Student: The target is a PilZ domain-containing protein from Cystobacterineae, possibly a single domain of it: MSSSSSQGRDKRVYPRIQVALTAHCRIGNRFIRDAVADLSEGGLYLRTREPAREGTAVRVALALPFADGPRYCTLVGSVARVDRDSRGLTKGLGVSFETIETEVPDREALKGFLAKAG

The starting nanobody, numbered sequentially along its chain, is: QVQLQESGGGLVQAGGSLRLSCAASGRTDSIKIMGWFRQAPGKEREFVAAIFLEPGSTNYADSVKGRFTISRDNAKNTVYLQMNSLKPEDTAVYYCAAAILRGRQFEFAYWGQGTQVTVSS

Co-folded model of the target and the binder:
């Protein structure tokens, strides 16, 4: 059991949350529009049929909803996992973020969104 | 139905700068991305930079990040490529391209005729 003080709760890592956000994506040399189905500080899940290999560079541009309006950001990462349907076709991509390449304002917007939505 | 007209190419010494322009005319309502590709002699055409017209997000090839900037005039169907710190390896024909959304994929369906950029050492 963690400390009874509330101080420990303020340092929690933000979890992966379920979302439904349309995103404009670059996957390798292809540009697509598909939905982000979940989002965390370290990654996202893109519901897409776009084929890709693990390690493929991914840029995801989306609008994060805030009470005072959307915050547009671009999240940068690579394909960490390819989900396939029973026929072997891509049904989704797990993307792991590369924090160094995502710009500071975009990383801060993501953290703010996860803090409010979680 | 969409015409793309490039301008601004030319000869420049290494370390110099050029600004390319691309104006889109015709039935432009379906265009979602405008961008630049380039092709050096004997090489495949390669992506350089692109901008989603809504909401304005940009994408760059790794070889040009920090040196090239794509931008647009919101009141016009015109995009620009500012090319700084040019290298001989940037020598190529530069093509403006425009993409439409076909299903869930953006397809670069319209292409300009290209403008030559030559960077001398």
């Amino acid at each position: 059991m963690s400390s009874s003080s509330s101080q420990g709760r303020d340092k929690r890592v933000y979890p992966r949350i379920q979302v439904a956000l349309t995103a404009h994506c670059r996957i390798g040399n292809r540009f697509i529009r598909d939905a982000v189905a979940d989002l965390s500080e370290g990654g996202l899940y893109l519901r897409t049929r776009e084929p890709a290999r693990e390690g493929t560079a991914v840029r995801v541009a989306l609008a994060l909803p805030f009470a005072d309006g959307p915050r547009y950001c671009t999240l940068v990462g690579s394909v960490a996992r390819v989900d396939r349907d029973s026929r072997g076709l891509t049904k989704g991509l797990g993307v792991s973020f590369e924090t160094i390449e995502t710009e500071v304002p975009d990383r801060e917007a993501l953290k703010g969104f996860l803090a409010k939505a979680g | 139905q969409v015409q793309l007209q490039e301008s601004g190419g030319g000869l420049v010494q290494a370390g110099g700068s050029l600004r390319l322009s691309c104006a889109a005319s015709g039935r432009t309502d379906s265009i979602k991305i405008m961008g630049w590709f380039r092709q050096a002699p004997g090489k495949e055409r390669e992506f350089v930079a692109a901008i989603f017209l809504e909401p304005g997000s940009t994408n760059y090839a790794d070889s040009v990040k920090g040196r090239f900037t794509i931008s647009r005039d919101n009141a016009k169907n015109t995009v620009y490529l500012q090319m700084n710190s040019l290298k001989p390896e940037d020598t190529a024909v530069y093509y403006c391209a425009a993409a439409i959304l076909r299903g869930r994929q953006f397809e670069f369906a319209y292409w300009g005729q290209g403008t030559q950029v030559t960077v001398s050492s």

Tutor: None of these binders has been made or tested, so every structure and binding effect is a prediction.

Student: Does changing the binder's Phe52 to Leu and Glu54 to Gln, both in CDR2, do anything to binding?

Tutor: Yes, predicted binding is far weaker. Phe52 rests against the target's His24 and Phe31, while leucine reaches only His24. Glu54 merely grazes that histidine, and glutamine makes no lasting contact. Losing the contact between aromatic rings is the likelier cause, though the substitutions come together. The starting design remains the running best.

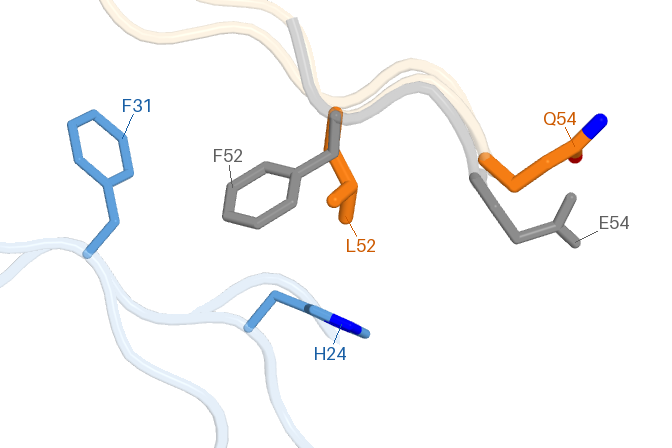
Phe52 to Leu and Glu54 to Gln near target His24 and Phe31, with old side chains in gray, new ones in orange and target residues in blue. These views use one predicted model apiece and draw its polar contacts as dashes; the discussion ignores those that don't recur across predictions.

Student: Would Gln105 to Glu with Phe106 to Leu, in CDR3, strengthen the grip?

Tutor: No, the modelled grip is much weaker, and both are dropped. Gln105 hydrogen-bonds to the target's Arg30 and Glu50. Phe106 lies against target His24, Phe31, Ile32 and Arg33, and pairs its backbone with that of Phe31. The candidate has no reliable docked position, so its new contacts are unknown and neither substitution can be singled out.

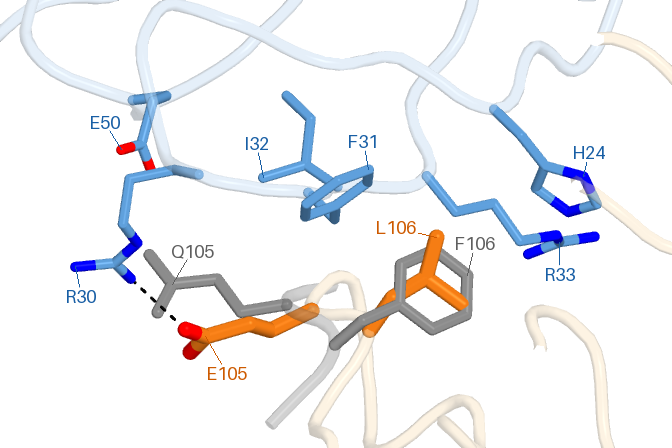
Gln105 to Glu and Phe106 to Leu, with target His24, Arg30 to Arg33, and Glu50.

Student: Is the Thr58 to Pro candidate a stronger or weaker binder than the running best?

Tutor: Stronger, by prediction, and it becomes the running best. This CDR2 threonine only brushes the target's Arg59, whereas proline's backbone hydrogen-bonds to it. Binder Ser57 also gains a hydrogen bond to target Thr74, although Gln105 loses its bond to target Arg30. Proline restricts backbone motion, so it may hold this stretch in a shape that suits the target.

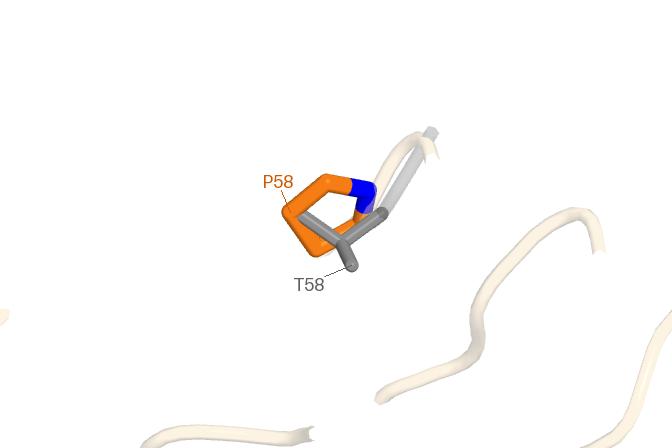
The binder's Thr58 to Pro substitution in close-up.

Student: Does Lys32 to Glu, in CDR1, affect binding at all?

Tutor: Yes, it is predicted to weaken it greatly, so lysine stays. Lys32 has no steady contact with the target, while glutamate forms a salt bridge with target Arg33. That sounds favorable, and the contacts don't explain the loss. A new charge pair is no guarantee of a better design.

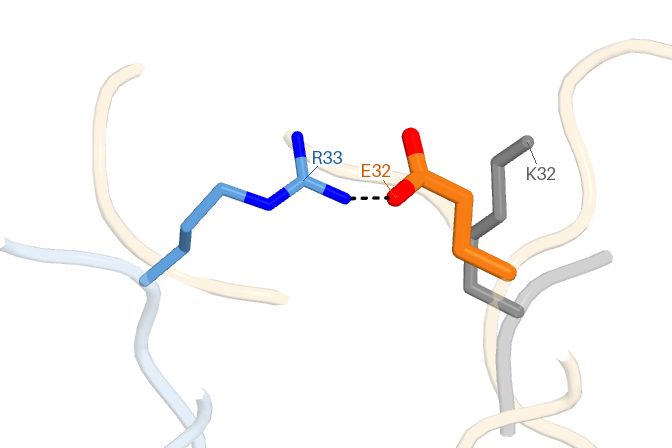
Lys32 to Glu beside target Arg33.

Student: Would Ala50 to Thr, in CDR2, tighten the hold?

Tutor: No, the computed hold is far weaker, and alanine is kept. Alanine lightly touches the target's Phe31, and threonine presses more fully against it. Several binder side chains already surround that ring, so perhaps a branched, partly polar one crowds them, though the contacts alone don't show this.

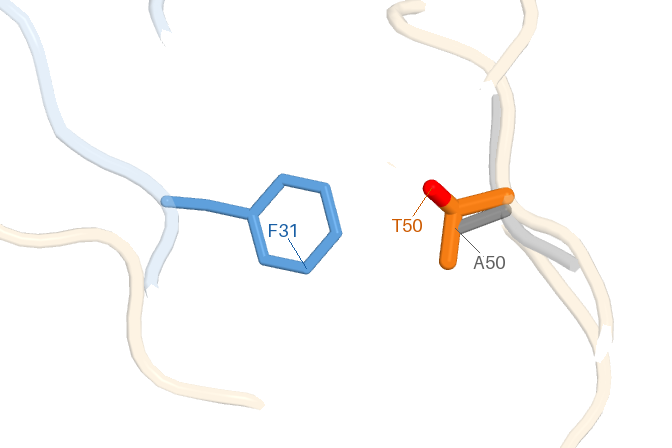
Ala50 to Thr beside target Phe31.

Student: Does Phe106 to Ser make a stronger or weaker binder?

Tutor: Much weaker, in the prediction, so it is set aside. In the running best, Phe106 covers the target's Phe31, Ile32 and Arg33. With serine, the binder finds no dependable placement. A small polar side chain presumably cannot replace the broad nonpolar surface of the ring.

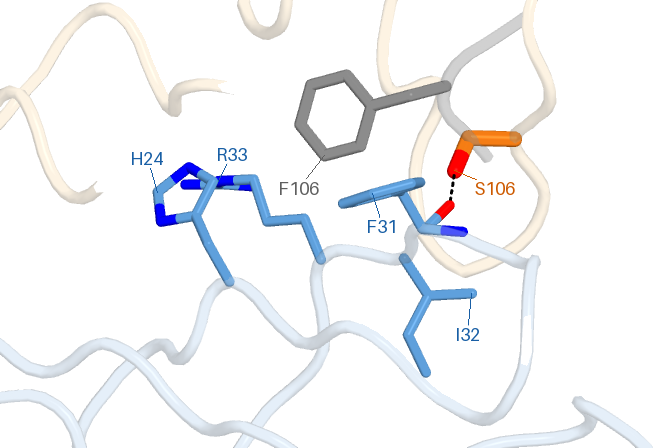
Phe106 to Ser, with target His24, Phe31, Ile32 and Arg33.

Student: And does Phe106 to Met change binding?

Tutor: Yes, predicted binding again falls sharply, and phenylalanine stays. Its contacts along target Phe31 to Arg33 give way to an uncertain docking. Methionine is large and nonpolar but flexible, which suggests that this site needs a flat, rigid shape as well.

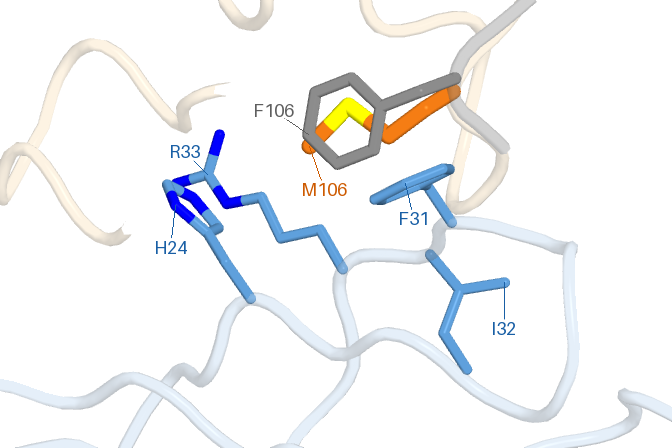
Phe106 to Met, with target His24, Phe31, Ile32 and Arg33.

Student: Would Leu101 to Ile, in CDR3, improve the grip?

Tutor: No, the expected grip is weaker, so leucine remains. Both side chains lie against the target's Arg33, and the contacts don't account for the difference. Isoleucine branches closer to the backbone, which might suit this loop less well.

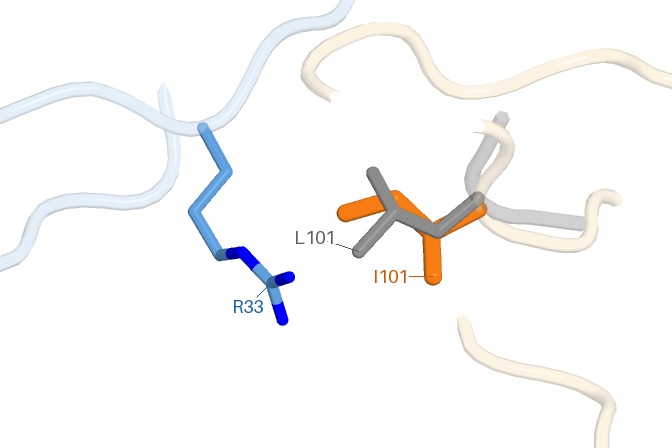
Leu101 to Ile beside target Arg33.

Student: With Ile33 to Leu in CDR1 and Phe106 to Gln, is the candidate stronger or weaker?

Tutor: It is predicted to be far weaker, and the pair is not kept. Binder residue 33 touches the target's Phe31 either way. Gln106 retains the backbone hydrogen bond and contact with Phe31, but lets go of target Ile32 and Arg33. That shrinking coverage points to position 106, without isolating it.

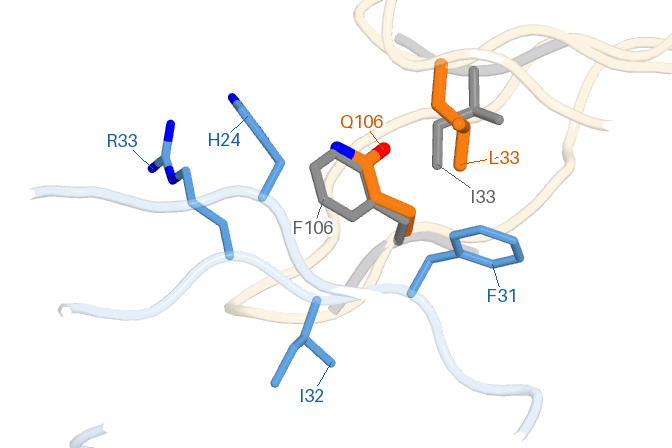
Ile33 to Leu and Phe106 to Gln, with target His24, Phe31, Ile32 and Arg33.

Student: Does Gln105 to Val do anything to binding?

Tutor: Yes, it strengthens predicted binding and joins Pro58 in the running best. Glutamine's hydrogen bond to the target's Glu50 goes, and valine just skims target Arg30, Phe31 and Ile32. Next door, binder Arg104 now settles against target Arg49 and Glu50, despite nearing the positive Arg30. The benefit may be indirect: valine favors an extended backbone and could leave Glu50 free for Arg104.

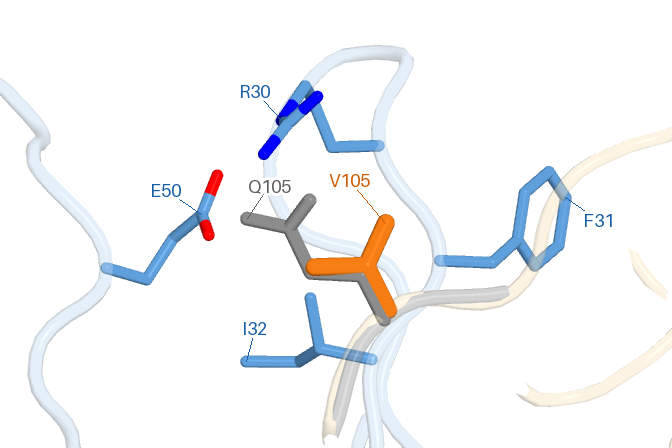
Gln105 to Val, with target Arg30, Phe31, Ile32 and Glu50.

Student: Would Phe52 to Ile make the binder hold on more firmly?

Tutor: No, the modelled hold is far weaker, so Phe52 stays. Like leucine, isoleucine keeps the target's His24 but misses Phe31. Binder Glu54 also loses a backbone hydrogen bond to His24, and Arg104 slips away from target Glu50 and Arg30. This substitution comes alone, supporting the idea that an aromatic ring is needed to span His24 and Phe31.

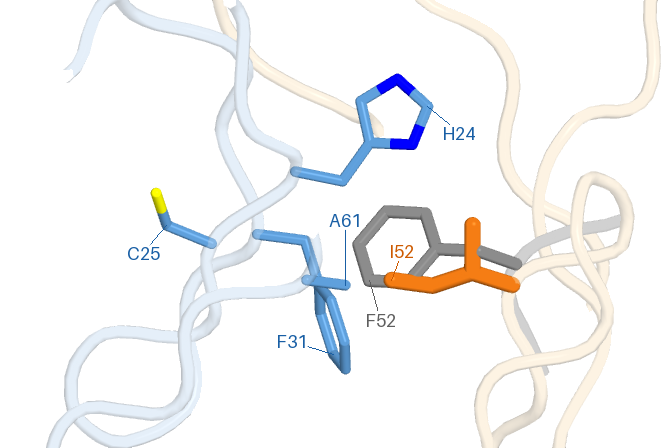
Phe52 to Ile, with target His24, Cys25, Phe31 and Ala61.

Student: How does Ser57 to Gly with Phe106 to Asn compare with the running best?

Tutor: It is far weaker in the prediction, and neither is carried forward. Glycine gives up serine's hydrogen bond to the target's Thr74. Asn106 still touches and backbone-pairs with target Phe31, but loses His24, Ile32 and Arg33. Binder Glu54's bond to His24 also disappears. Either substitution could contribute, although the other results at 106 make asparagine a strong suspect.

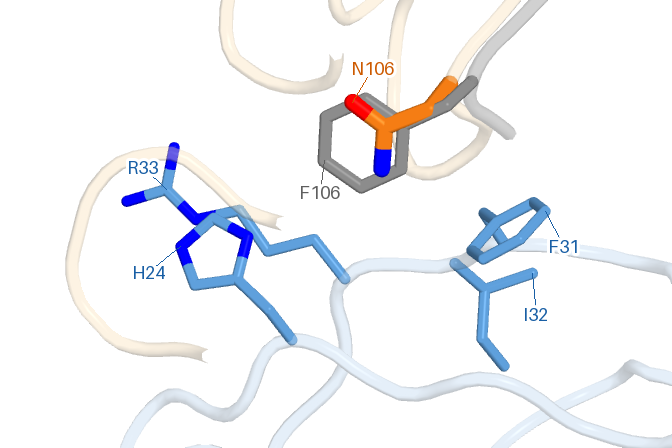
Phe106 to Asn, with target His24, Phe31, Ile32 and Arg33.

Student: Does Phe108 to Met, in CDR3, have any effect?

Tutor: Yes, it weakens computed binding and is dropped. Phe108 is another ring leaning on the target's Phe31, and methionine makes no stable contact with the target. The substitution probably leaves one side of Phe31 less well covered.

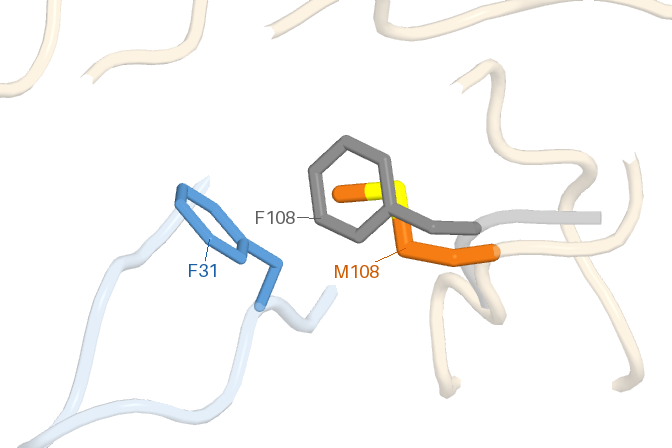
Phe108 to Met beside target Phe31.

Student: Would Arg104 to Tyr strengthen the grip?

Tutor: No, predicted binding stays roughly where it is, and arginine is retained. Arg104 forms salt bridges with the target's Asp34 and Glu50 but sits near the like-charged Arg30. Tyrosine gives up the bridges and escapes the repulsion, while touching target Ile32, Asp34, Arg49 and Glu50 and hydrogen-bonding to Glu50. Both pair with the backbone of target Arg33. Binder Ser57 loses its bond to target Thr74, and the gains and losses seem to cancel.

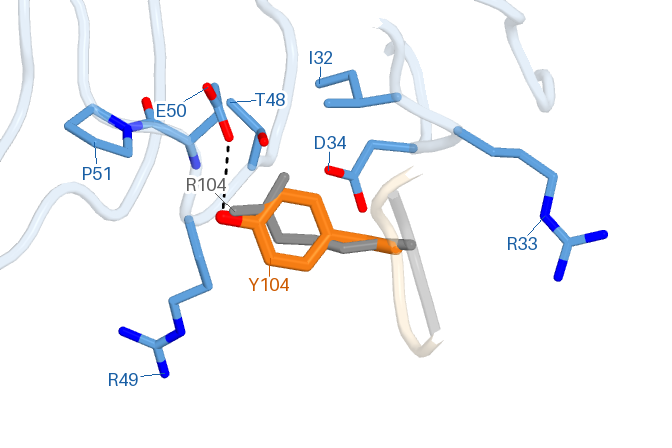
Arg104 to Tyr, with target Ile32 to Asp34 and Thr48 to Pro51.

Student: Is a candidate with Phe52 to Tyr and Ser57 to Val stronger or weaker?

Tutor: Weaker, as modelled, so the running best is unchanged. Tyrosine preserves the contacts with target His24 and Phe31. Valine cannot make serine's hydrogen bond to target Thr74, and only grazes it and Ala61. Binder Ala50 loses contact with Phe31, while binder Glu54 and Pro58 lose backbone bonds to target His24 and Arg59. CDR2 seems to sit less snugly, but either substitution could be responsible.

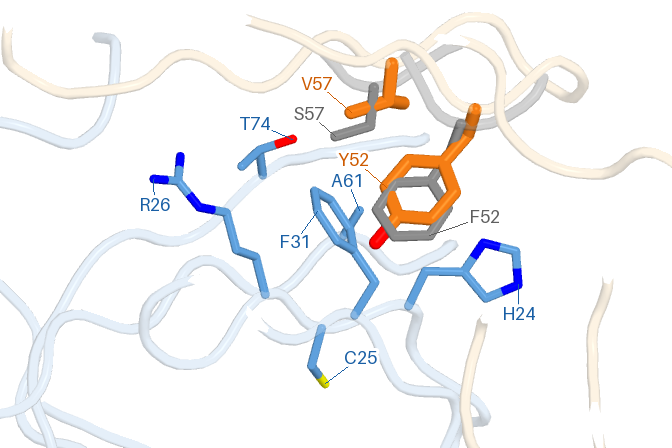
Phe52 to Tyr and Ser57 to Val, with target His24, Cys25, Arg26, Phe31, Ala61 and Thr74.

Student: Does Phe108 to Thr alter binding?

Tutor: Yes, expected binding is weaker, and Phe108 stays. Threonine, like methionine, fails to keep the contact with target Phe31. With both a long nonpolar side chain and a short polar one falling short, the ring itself appears to matter.

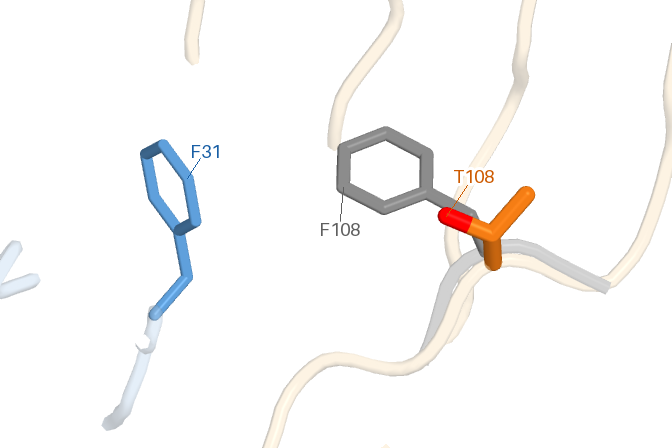
Phe108 to Thr beside target Phe31.

Student: Would Phe106 to Leu, on its own, strengthen the hold?

Tutor: No, the predicted hold is far weaker, and it is discarded. Leucine keeps the backbone bond and touches the target's Phe31 and Ile32, but no longer reaches His24 or Arg33. Binder Ala50 also comes away from Phe31. Backbone pairing and a nonpolar side chain are apparently not enough without phenylalanine's reach.

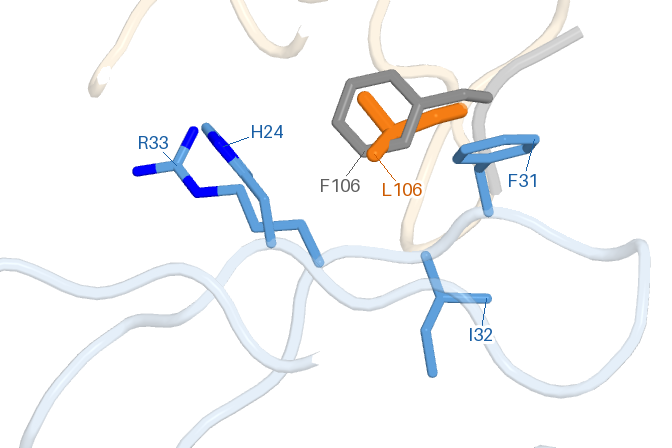
Phe106 to Leu, with target His24, Phe31, Ile32 and Arg33.

Student: Does Ile33 to Leu with Pro55 to Phe give a stronger or weaker binder than the running best?

Tutor: Stronger, by prediction, and both are kept. Leu33 touches the target's Phe31 just as isoleucine does. In CDR2, Pro55 meets only target Tyr72, whereas phenylalanine spreads across His24, Ala61, Leu62 and Tyr72. Binder Glu54 trades its backbone bond to His24 for contact with Tyr72, and Val105 closes on target Arg30. A large ring covering that mostly nonpolar patch is the likelier source of the gain, though neither substitution is seen alone.

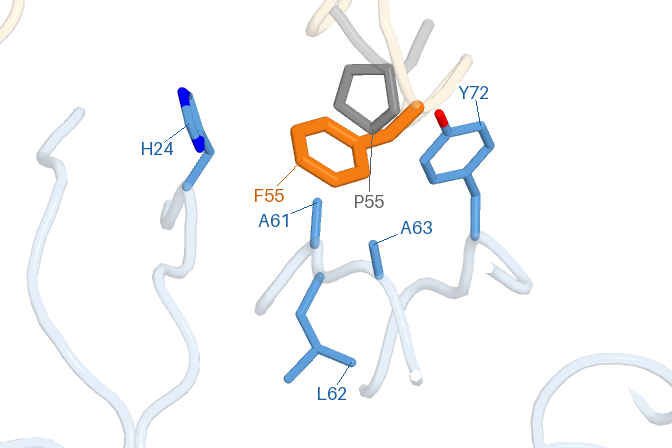
Pro55 to Phe, with target His24, Ala61, Leu62, Ala63 and Tyr72.

Student: Which design comes out best overall?

Tutor: That one, combining Ile33 to Leu, Pro55 to Phe, Thr58 to Pro and Gln105 to Val. It is predicted to bind far better than the starting design, with a confidently modelled interface. Its sequence is: QVQLQESGGGLVQAGGSLRLSCAASGRTDSIKLMGWFRQAPGKEREFVAAIFLEFGSPNYADSVKGRFTISRDNAKNTVYLQMNSLKPEDTAVYYCAAAILRGRVFEFAYWGQGTQVTVSS

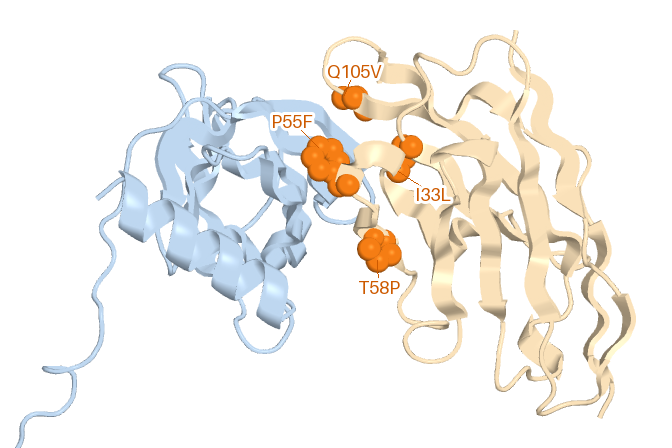
The final complex, with the target in pale blue, the binder in pale orange and side chains that differ from the start as orange spheres.

Student: So what does this target want from a binder?

Tutor: The predictions favor enclosing its Phe31 with the binder's Phe52, Phe106 and Phe108, supported by Leu33, framework Phe47 and a small Ala50. Phe106 looks especially demanding, since every candidate replacing it fares far worse.

Along the target strand from Arg30 to Asp34, they favor backbone pairing through binder positions 104 and 106, with valine at 105 and leucine at 101. Position 104 accepts arginine or tyrosine, both long enough to reach target Glu50.

In CDR2, they favor Pro58 and probably a large ring at 55, over target Ala61 and Tyr72. The best design also keeps hydrogen bonds from binder Ser57 to target Thr74, from Asn59 to target Arg59, and from Tyr60's backbone to target Arg26.

They argue against nonaromatic side chains at binder positions 52, 106 and 108, and against threonine at 50 or glutamate at 32, even though those two add contact with the target.